Phosphoheptose isomerase was the target of this nanobody design. Its sequence was: MRHIFLIDIDGTICEDIKNEESHLYSTAQPFPEALKIINKWYSEGHIITFFTAREEKDREVTIEWLHKNNVSFHGLIMGKPRCLNEDDEYVWIDNRKVRAITYLGTWSELVEVDARIKSFKQ

The site lay mainly along a helix bearing charged side chains, an isoleucine and a histidine, and continued into the following loop and strand. The nanobody started as: QWQLVESGGGLVQAGGSLRLSCTASGFTFDFAYSGWYRQTAGNEREWVAFINSSGRIDYADSVKGRFTISRDNAKNTVYLQMNSLKPEDTAVYYCAARNKDEDGARHWGQGTPVTVSS

In silico complex, binder last:
């Protein structure tokens, strides 16, 4: 089964950098496990699109950072509305199957769940 | 359609120099991004250097001061001048480029092998 991934950037594949700190984007410290897993999904034929709260003015520095870290991807969507308060949440509503996955600090658990899609179905 | 073709690789002694070239053919390349990567057997490609459309340049720490990236837009060519080569620089070198109207797709050359003997 091919997945269409929409993946956050700040706090998910690299250290959490706020929009107000955009001067730090070019040197953001990556999460190496995340990048390795994303590249594996890309090589398996999945669609990799990043969906970030970063603003359009930072599109090029964001793409350059992804290239410098040799991240393979198909698309980049900027301008995701920001969760400004701790209890804000994203809700995705679509007429297609949606799977919502929250990154809680480890990509090895996330990858294990995704590699075993039936674990989410238990 | 269009291709990226690397050239200039080969065998060189430690301390020596090589100049790699990457030429776009089939189209005039409107480079938003041009970069060099390298890959050793059993490892992922690692980034070496880039130059963007505004002329901003950056290098991996391992090659700073020894490698120089440059571009000749009239020839649709990006160069990597590699000086003070070390055995650790032995790899297949790939160029990659991205057009301004593409989100993240990088176009890759075929690779050019570089071997640095001690």

All structures and binding effects described here were computed, and none was measured. Numbering runs sequentially along each chain and follows no antibody scheme.

In the starting model, binder Y33, R98 and R106 lay against target H67. R98 also touched target I63 and formed a salt bridge with target E60, while R106 hydrogen-bonded to the target loop at N70 and the V71 backbone. In the binder's CDR2, F50 rested on target E64 and K68, N52 and R56 engaged E64, and D58 paired with K68. Framework residues Y37, R45 and W47 met target H67, N70 and K68. This design was the initial running best, the sequence from which each variant was made and against which it was judged.

Round 1 combined K100P and D103N in CDR3 and was predicted to weaken binding greatly. Binder K100 had no steady target contact, whereas D103 had paired with target R59 and touched G75. Asparagine removes that charge and proline restricts the backbone, so either could have unsettled the loop. The variant could not be placed reliably, and the starting design stayed.

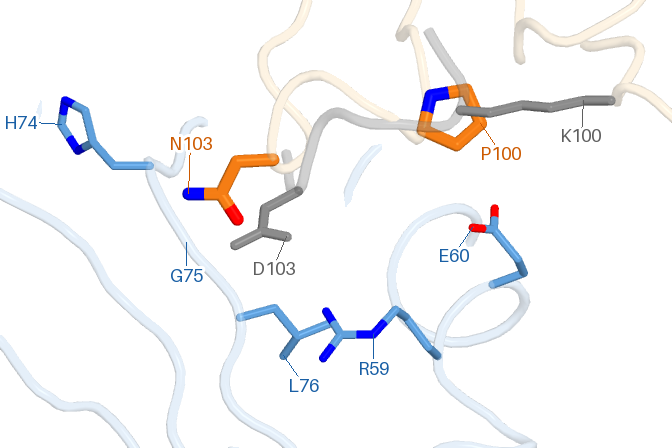
D103N and K100P are overlaid on the earlier pose near target R59, E60 and G75, with old side chains gray, new ones orange and target residues blue. Only one of the repeated predictions is pictured each time, with dashes for its possible hydrogen bonds; some don't hold up in repeat predictions, and the text doesn't count them.

In round 2, Y33T, F50D and R106N were expected to reduce affinity sharply, and were discarded. They removed the rings lying on the target helix and shortened the side chain that reached target N70 and V71. Aspartate may also have been repelled by target E64, although no dependable complex emerged to show this.

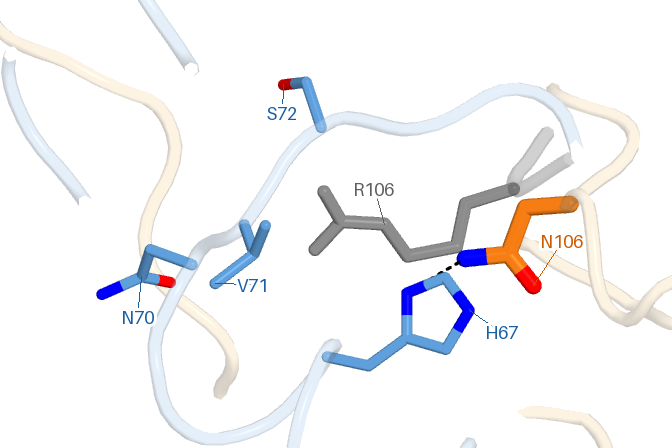
R106N is shown with target H67, N70, V71 and S72.

Round 3 introduced Y33W in CDR1 and R98F in CDR3, which were predicted to strengthen binding greatly. Binder W33 kept the contact with target H67, and F98 still lay on target I63 and H67 while giving up the salt bridge to E60. Binder N52 gained a hydrogen bond to that glutamate. Broad, rigid rings plausibly suited the isoleucine and histidine surface, though neither mutation was tested alone. This variant became the running best.

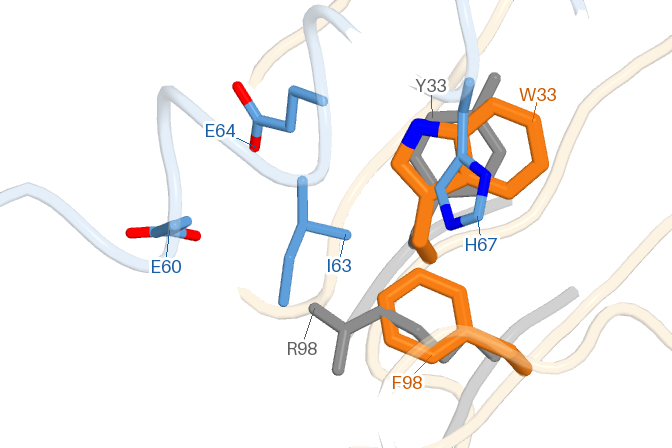
R98F and Y33W are shown with target E60, I63, E64 and H67.

W33Y, N52S and I57T, in round 4, were expected to reduce affinity substantially and were not kept. The tyrosine met target E60 and E64, where the tryptophan had met H67. Binder S52 only grazed those glutamates, probably being too short for asparagine's hydrogen bonds. Binder position 57 made no lasting contact before or after.

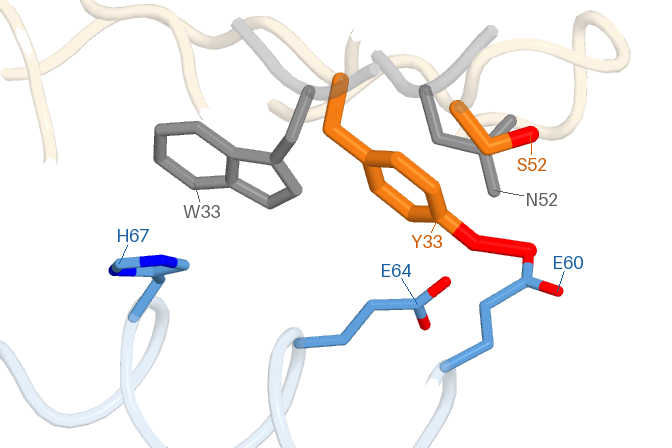
W33Y and N52S appear beside target E60, E64 and H67.

Round 5 paired D58T with A105L, and predicted binding was much weaker. Threonine could not keep the salt bridge to target K68, and leucine, like alanine, only brushed target F73. Binder W33 shifted from target H67 to E60, and binder Y37 left target N70. A charge pair had apparently been lost with little in return, and the running best stood.

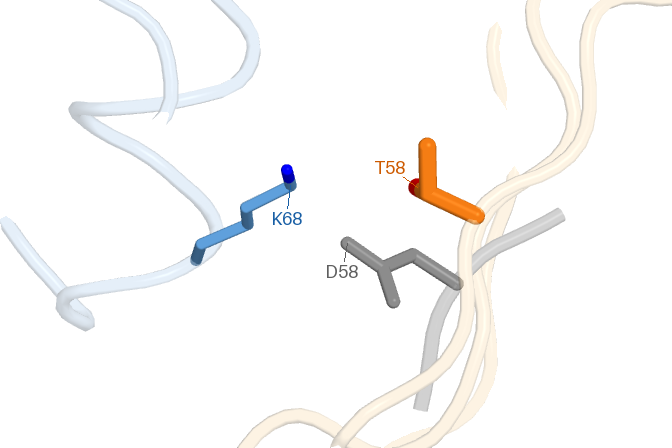
D58T is shown with target K68.

For round 6, N52S and A105I were expected to reduce affinity, though less severely. Serine again lost the hydrogen bonds to target E60 and E64, while isoleucine merely skimmed target F73 and H74. The added hydrophobic bulk seemed to find little to cover. Neither mutation was retained.

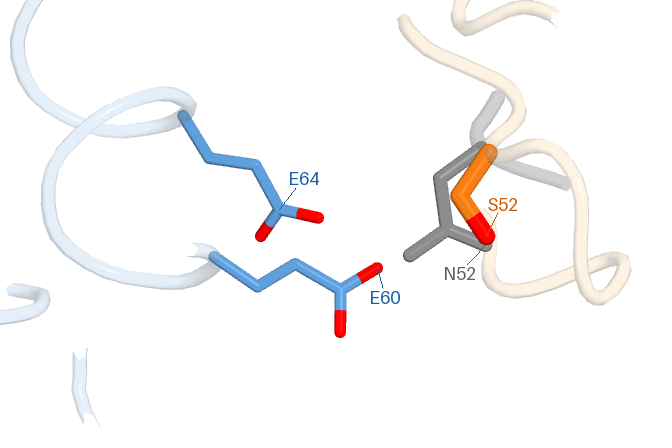
N52S is shown with target E60 and E64.

Round 7 joined N52S to K100V and was predicted to weaken binding markedly. Binder S52 had no steady contact, V100 came only lightly against target R59 and I63, and binder Y37 lost its hold on target N70. The missing asparagine hydrogen bonds may have contributed, but the contacts did not clearly explain why this fared worse than round 6. The pair was dropped.

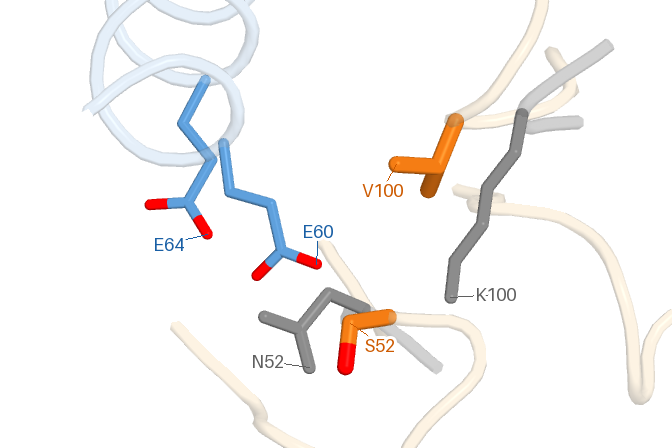
N52S and K100V appear with target E60 and E64.

With R56L, D58Q and R106D, round 8 was expected to reduce affinity greatly, and it was rejected. The CDR2 mutations removed the charges that had paired with target E64 and K68. In CDR3, a short acid replaced the arginine that had lain on target H67 and hydrogen-bonded to N70, V71 and S72. No reliable binding arrangement was found, perhaps because the grip on helix and loop was loosened at once.

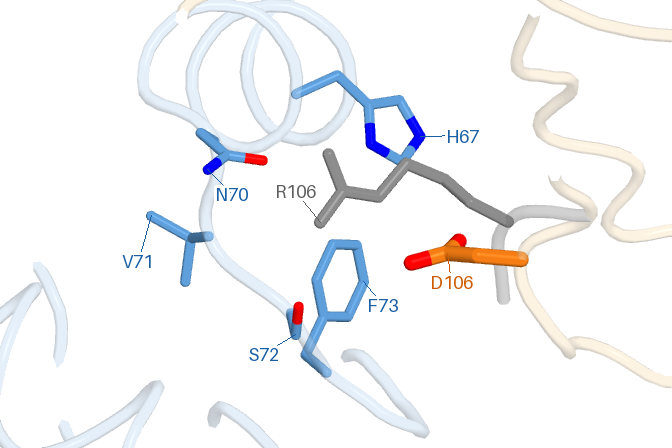
R106D is overlaid on the earlier pose beside target H67, N70, V71 and S72.

Round 9 tried F98R and D103Q, and binding was predicted to be far weaker. Binder F98 had covered target I63 and H67, while D103 had only grazed target F73 through G75. The variant had no trustworthy pose and was set aside. That fitted a preference for a ring at binder position 98, but the starting design had tolerated arginine there, so the glutamine may have mattered too.

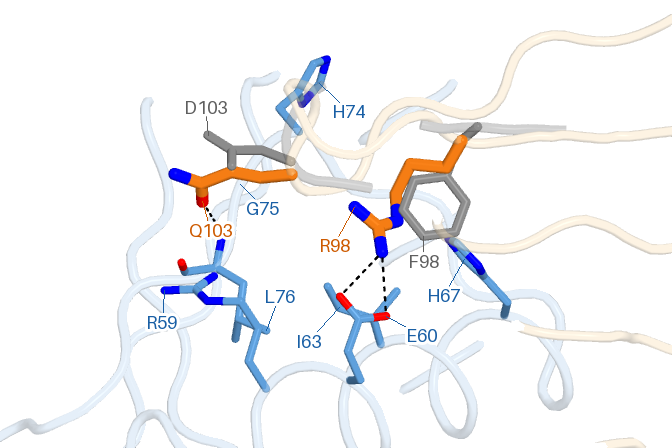
D103Q and F98R are shown with target R59, E60, I63, H67 and G75.

W33Y and N52S returned in round 10 and were expected to reduce affinity steeply. Tyrosine lay on target E60 and E64 and hydrogen-bonded to E60, while serine scarcely reached E64. Binder Y37 and F50 lost their packing on target N70 and K68, respectively. The large loss in round 4 therefore had not required I57T, and the round 3 design remained the running best.

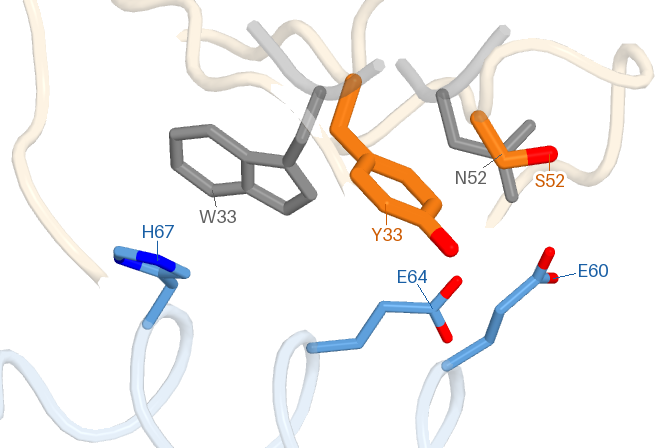
W33Y and N52S are drawn with target E60, E64 and H67.

Round 11, with W33Q and R106L, was predicted to weaken binding severely and was not carried forward. Both original side chains had rested on target H67. Glutamine lacks tryptophan's broad face, and a leucine side chain cannot donate hydrogen bonds to the target loop. Either loss could explain why the variant found no convincing position.

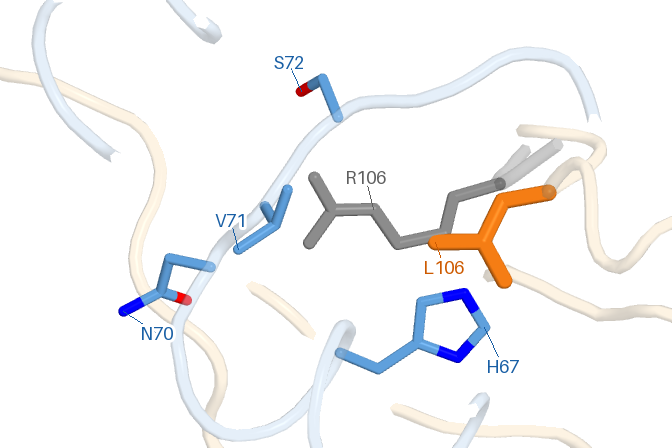
R106L is shown with target H67, N70, V71 and S72.

In round 12, S34M, K100V and E102L were expected to enhance affinity. None of the old residues had held a steady contact. Now binder V100 packed against target E60 and I63, L102 brushed target R59, and M34 still had no steady partner. Elsewhere, the backbone of binder G104 gained a hydrogen bond to target H67, and binder W33 moved from H67 toward target E60.

There were apparent costs: binder Y37 left target N70, binder N52 lost its bond to target E60, and binder D58 approached the like charge of target E64. A closer CDR3 fit may have outweighed them. Valine could not take sole credit, since it arrived in company and had also been present in round 7. All three mutations entered the running best.

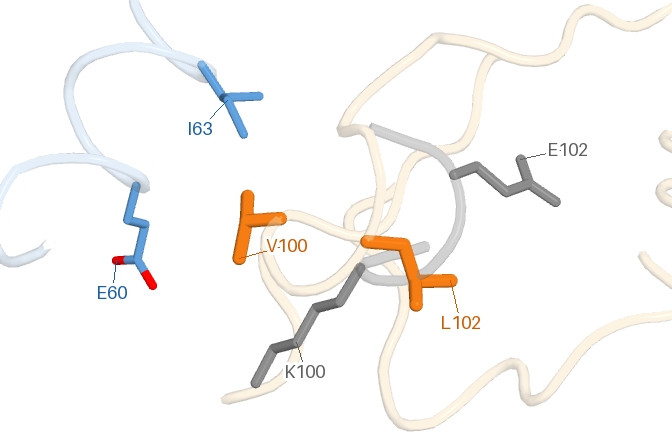
K100V and E102L are shown with target E60 and I63.

Round 13 made R56A and R106K, which were predicted to weaken binding greatly. Alanine removed the salt bridge to target E64. Lysine kept the charge at binder position 106 but lacked the flat, branched guanidinium group, which probably let arginine bond across target H67, N70, V71 and S72. The variant could not be confidently positioned and was dropped.

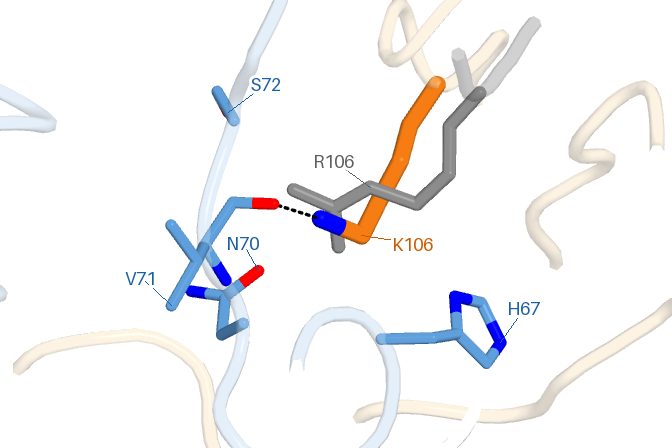
R106K appears beside target H67, N70, V71 and S72.

For W33K, G104I and A105M in round 14, expected affinity fell a long way. Binder W33 had rested on target E60 and E64, but lysine barely met E64 and H67 despite its complementary charge. Binder I104 kept the backbone bond to target H67 and added packing on target F73, H74 and G75, while M105 traded alanine's contact with H74 for glancing ones with target Y42 and F73. Binder F50, F98 and V100 each lost some contact with the helix, which the new packing apparently could not repay. The running best was unchanged.

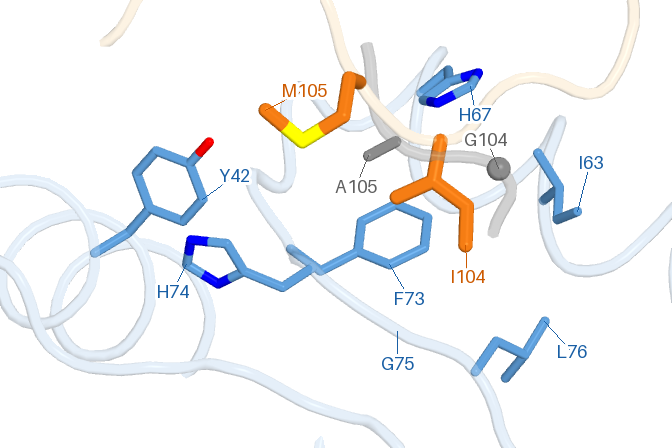
G104I and A105M are shown with target Y42, H67, F73, H74 and G75.

Round 15 brought W33I, F98E and D103P, predicted to weaken binding drastically. The rings covering target E60, E64, I63 and H67 were gone, and the new glutamate would have sat near the target's own acids. Binder D103 had made only faint contacts, but proline may have distorted CDR3. No reliable complex resulted, and none of these mutations was kept.

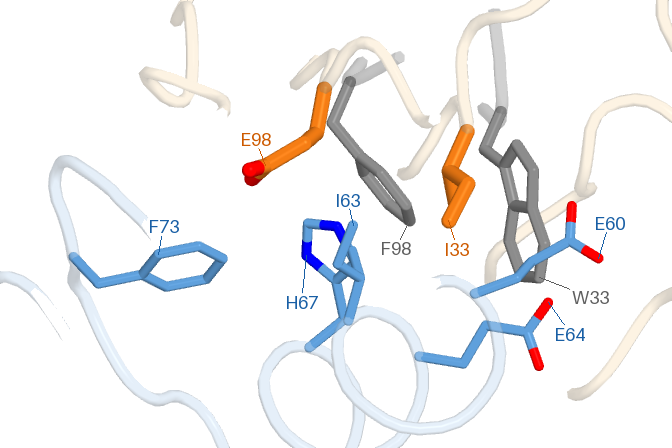
F98E and W33I are shown with target E60, I63, E64 and H67.

F50Q, F98D and G104E, in round 16, were expected to reduce affinity greatly and were rejected. Binder F50 had spanned target E64, H67 and K68, and binder F98 had covered target I63 and H67. Polar replacements probably packed poorly there, while glutamate may have disturbed the backbone bond from binder G104 to H67. The pose was too uncertain to separate these effects.

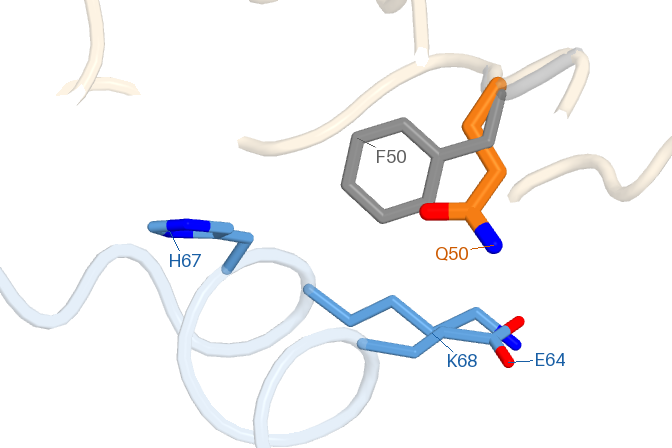
F50Q is overlaid on the earlier pose near target E64, H67 and K68.

Round 17 combined F98A, V100D and R106Y and was predicted to leave binding far weaker. Alanine removed the ring from target I63 and H67, aspartate put a negative charge where valine had met target E60 and I63, and tyrosine was unlikely to reproduce arginine's hydrogen bonds to the loop. The variant lacked a credible pose and was discarded.

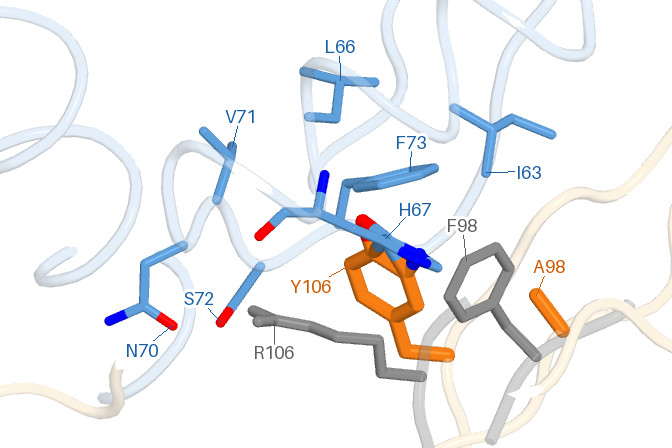
R106Y and F98A are shown with target I63, H67, N70, V71 and S72.

The overall best was the round 12 design, carrying Y33W, S34M, R98F, K100V and E102L. Its interface was modelled with confidence, and it was predicted to bind much more strongly than the start. Its sequence was: QWQLVESGGGLVQAGGSLRLSCTASGFTFDFAWMGWYRQTAGNEREWVAFINSSGRIDYADSVKGRFTISRDNAKNTVYLQMNSLKPEDTAVYYCAAFNVDLDGARHWGQGTPVTVSS

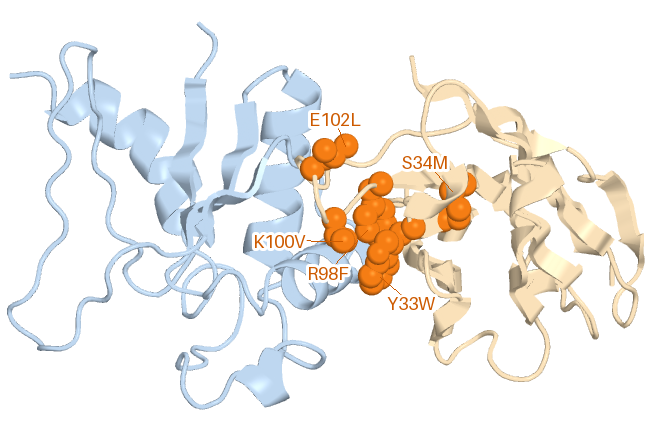
The whole final complex shows the target in pale blue, the binder in pale orange and side chains that differ from the start as orange spheres.

For this target, the predictions favored aromatic and hydrophobic cover along the helix: binder W33 on target E60 and E64, binder F50 on target E64, H67 and K68, binder F98 on target I63 and H67, and binder V100 on target E60 and I63. Even charged target residues offered packing surface, presumably through their carbon stems.

Around that cover, they favored binder R56 and D58 as charge partners for target E64 and K68, and arginine at binder position 106 to link target H67 with the following loop. Binder G104 and A105 stayed small, meeting target H67 and H74. Framework Y37, E44, R45 and W47 contacted target H67, N39, N70 and K68, respectively, but were never varied.

The predictions disfavored variants that replaced the binder's rings with small or polar residues, removed the CDR2 charges, substituted R106, shortened N52 to serine, enlarged A105 or put proline into CDR3. Because every round changed several residues, these preferences were inferred from combinations rather than established one position at a time.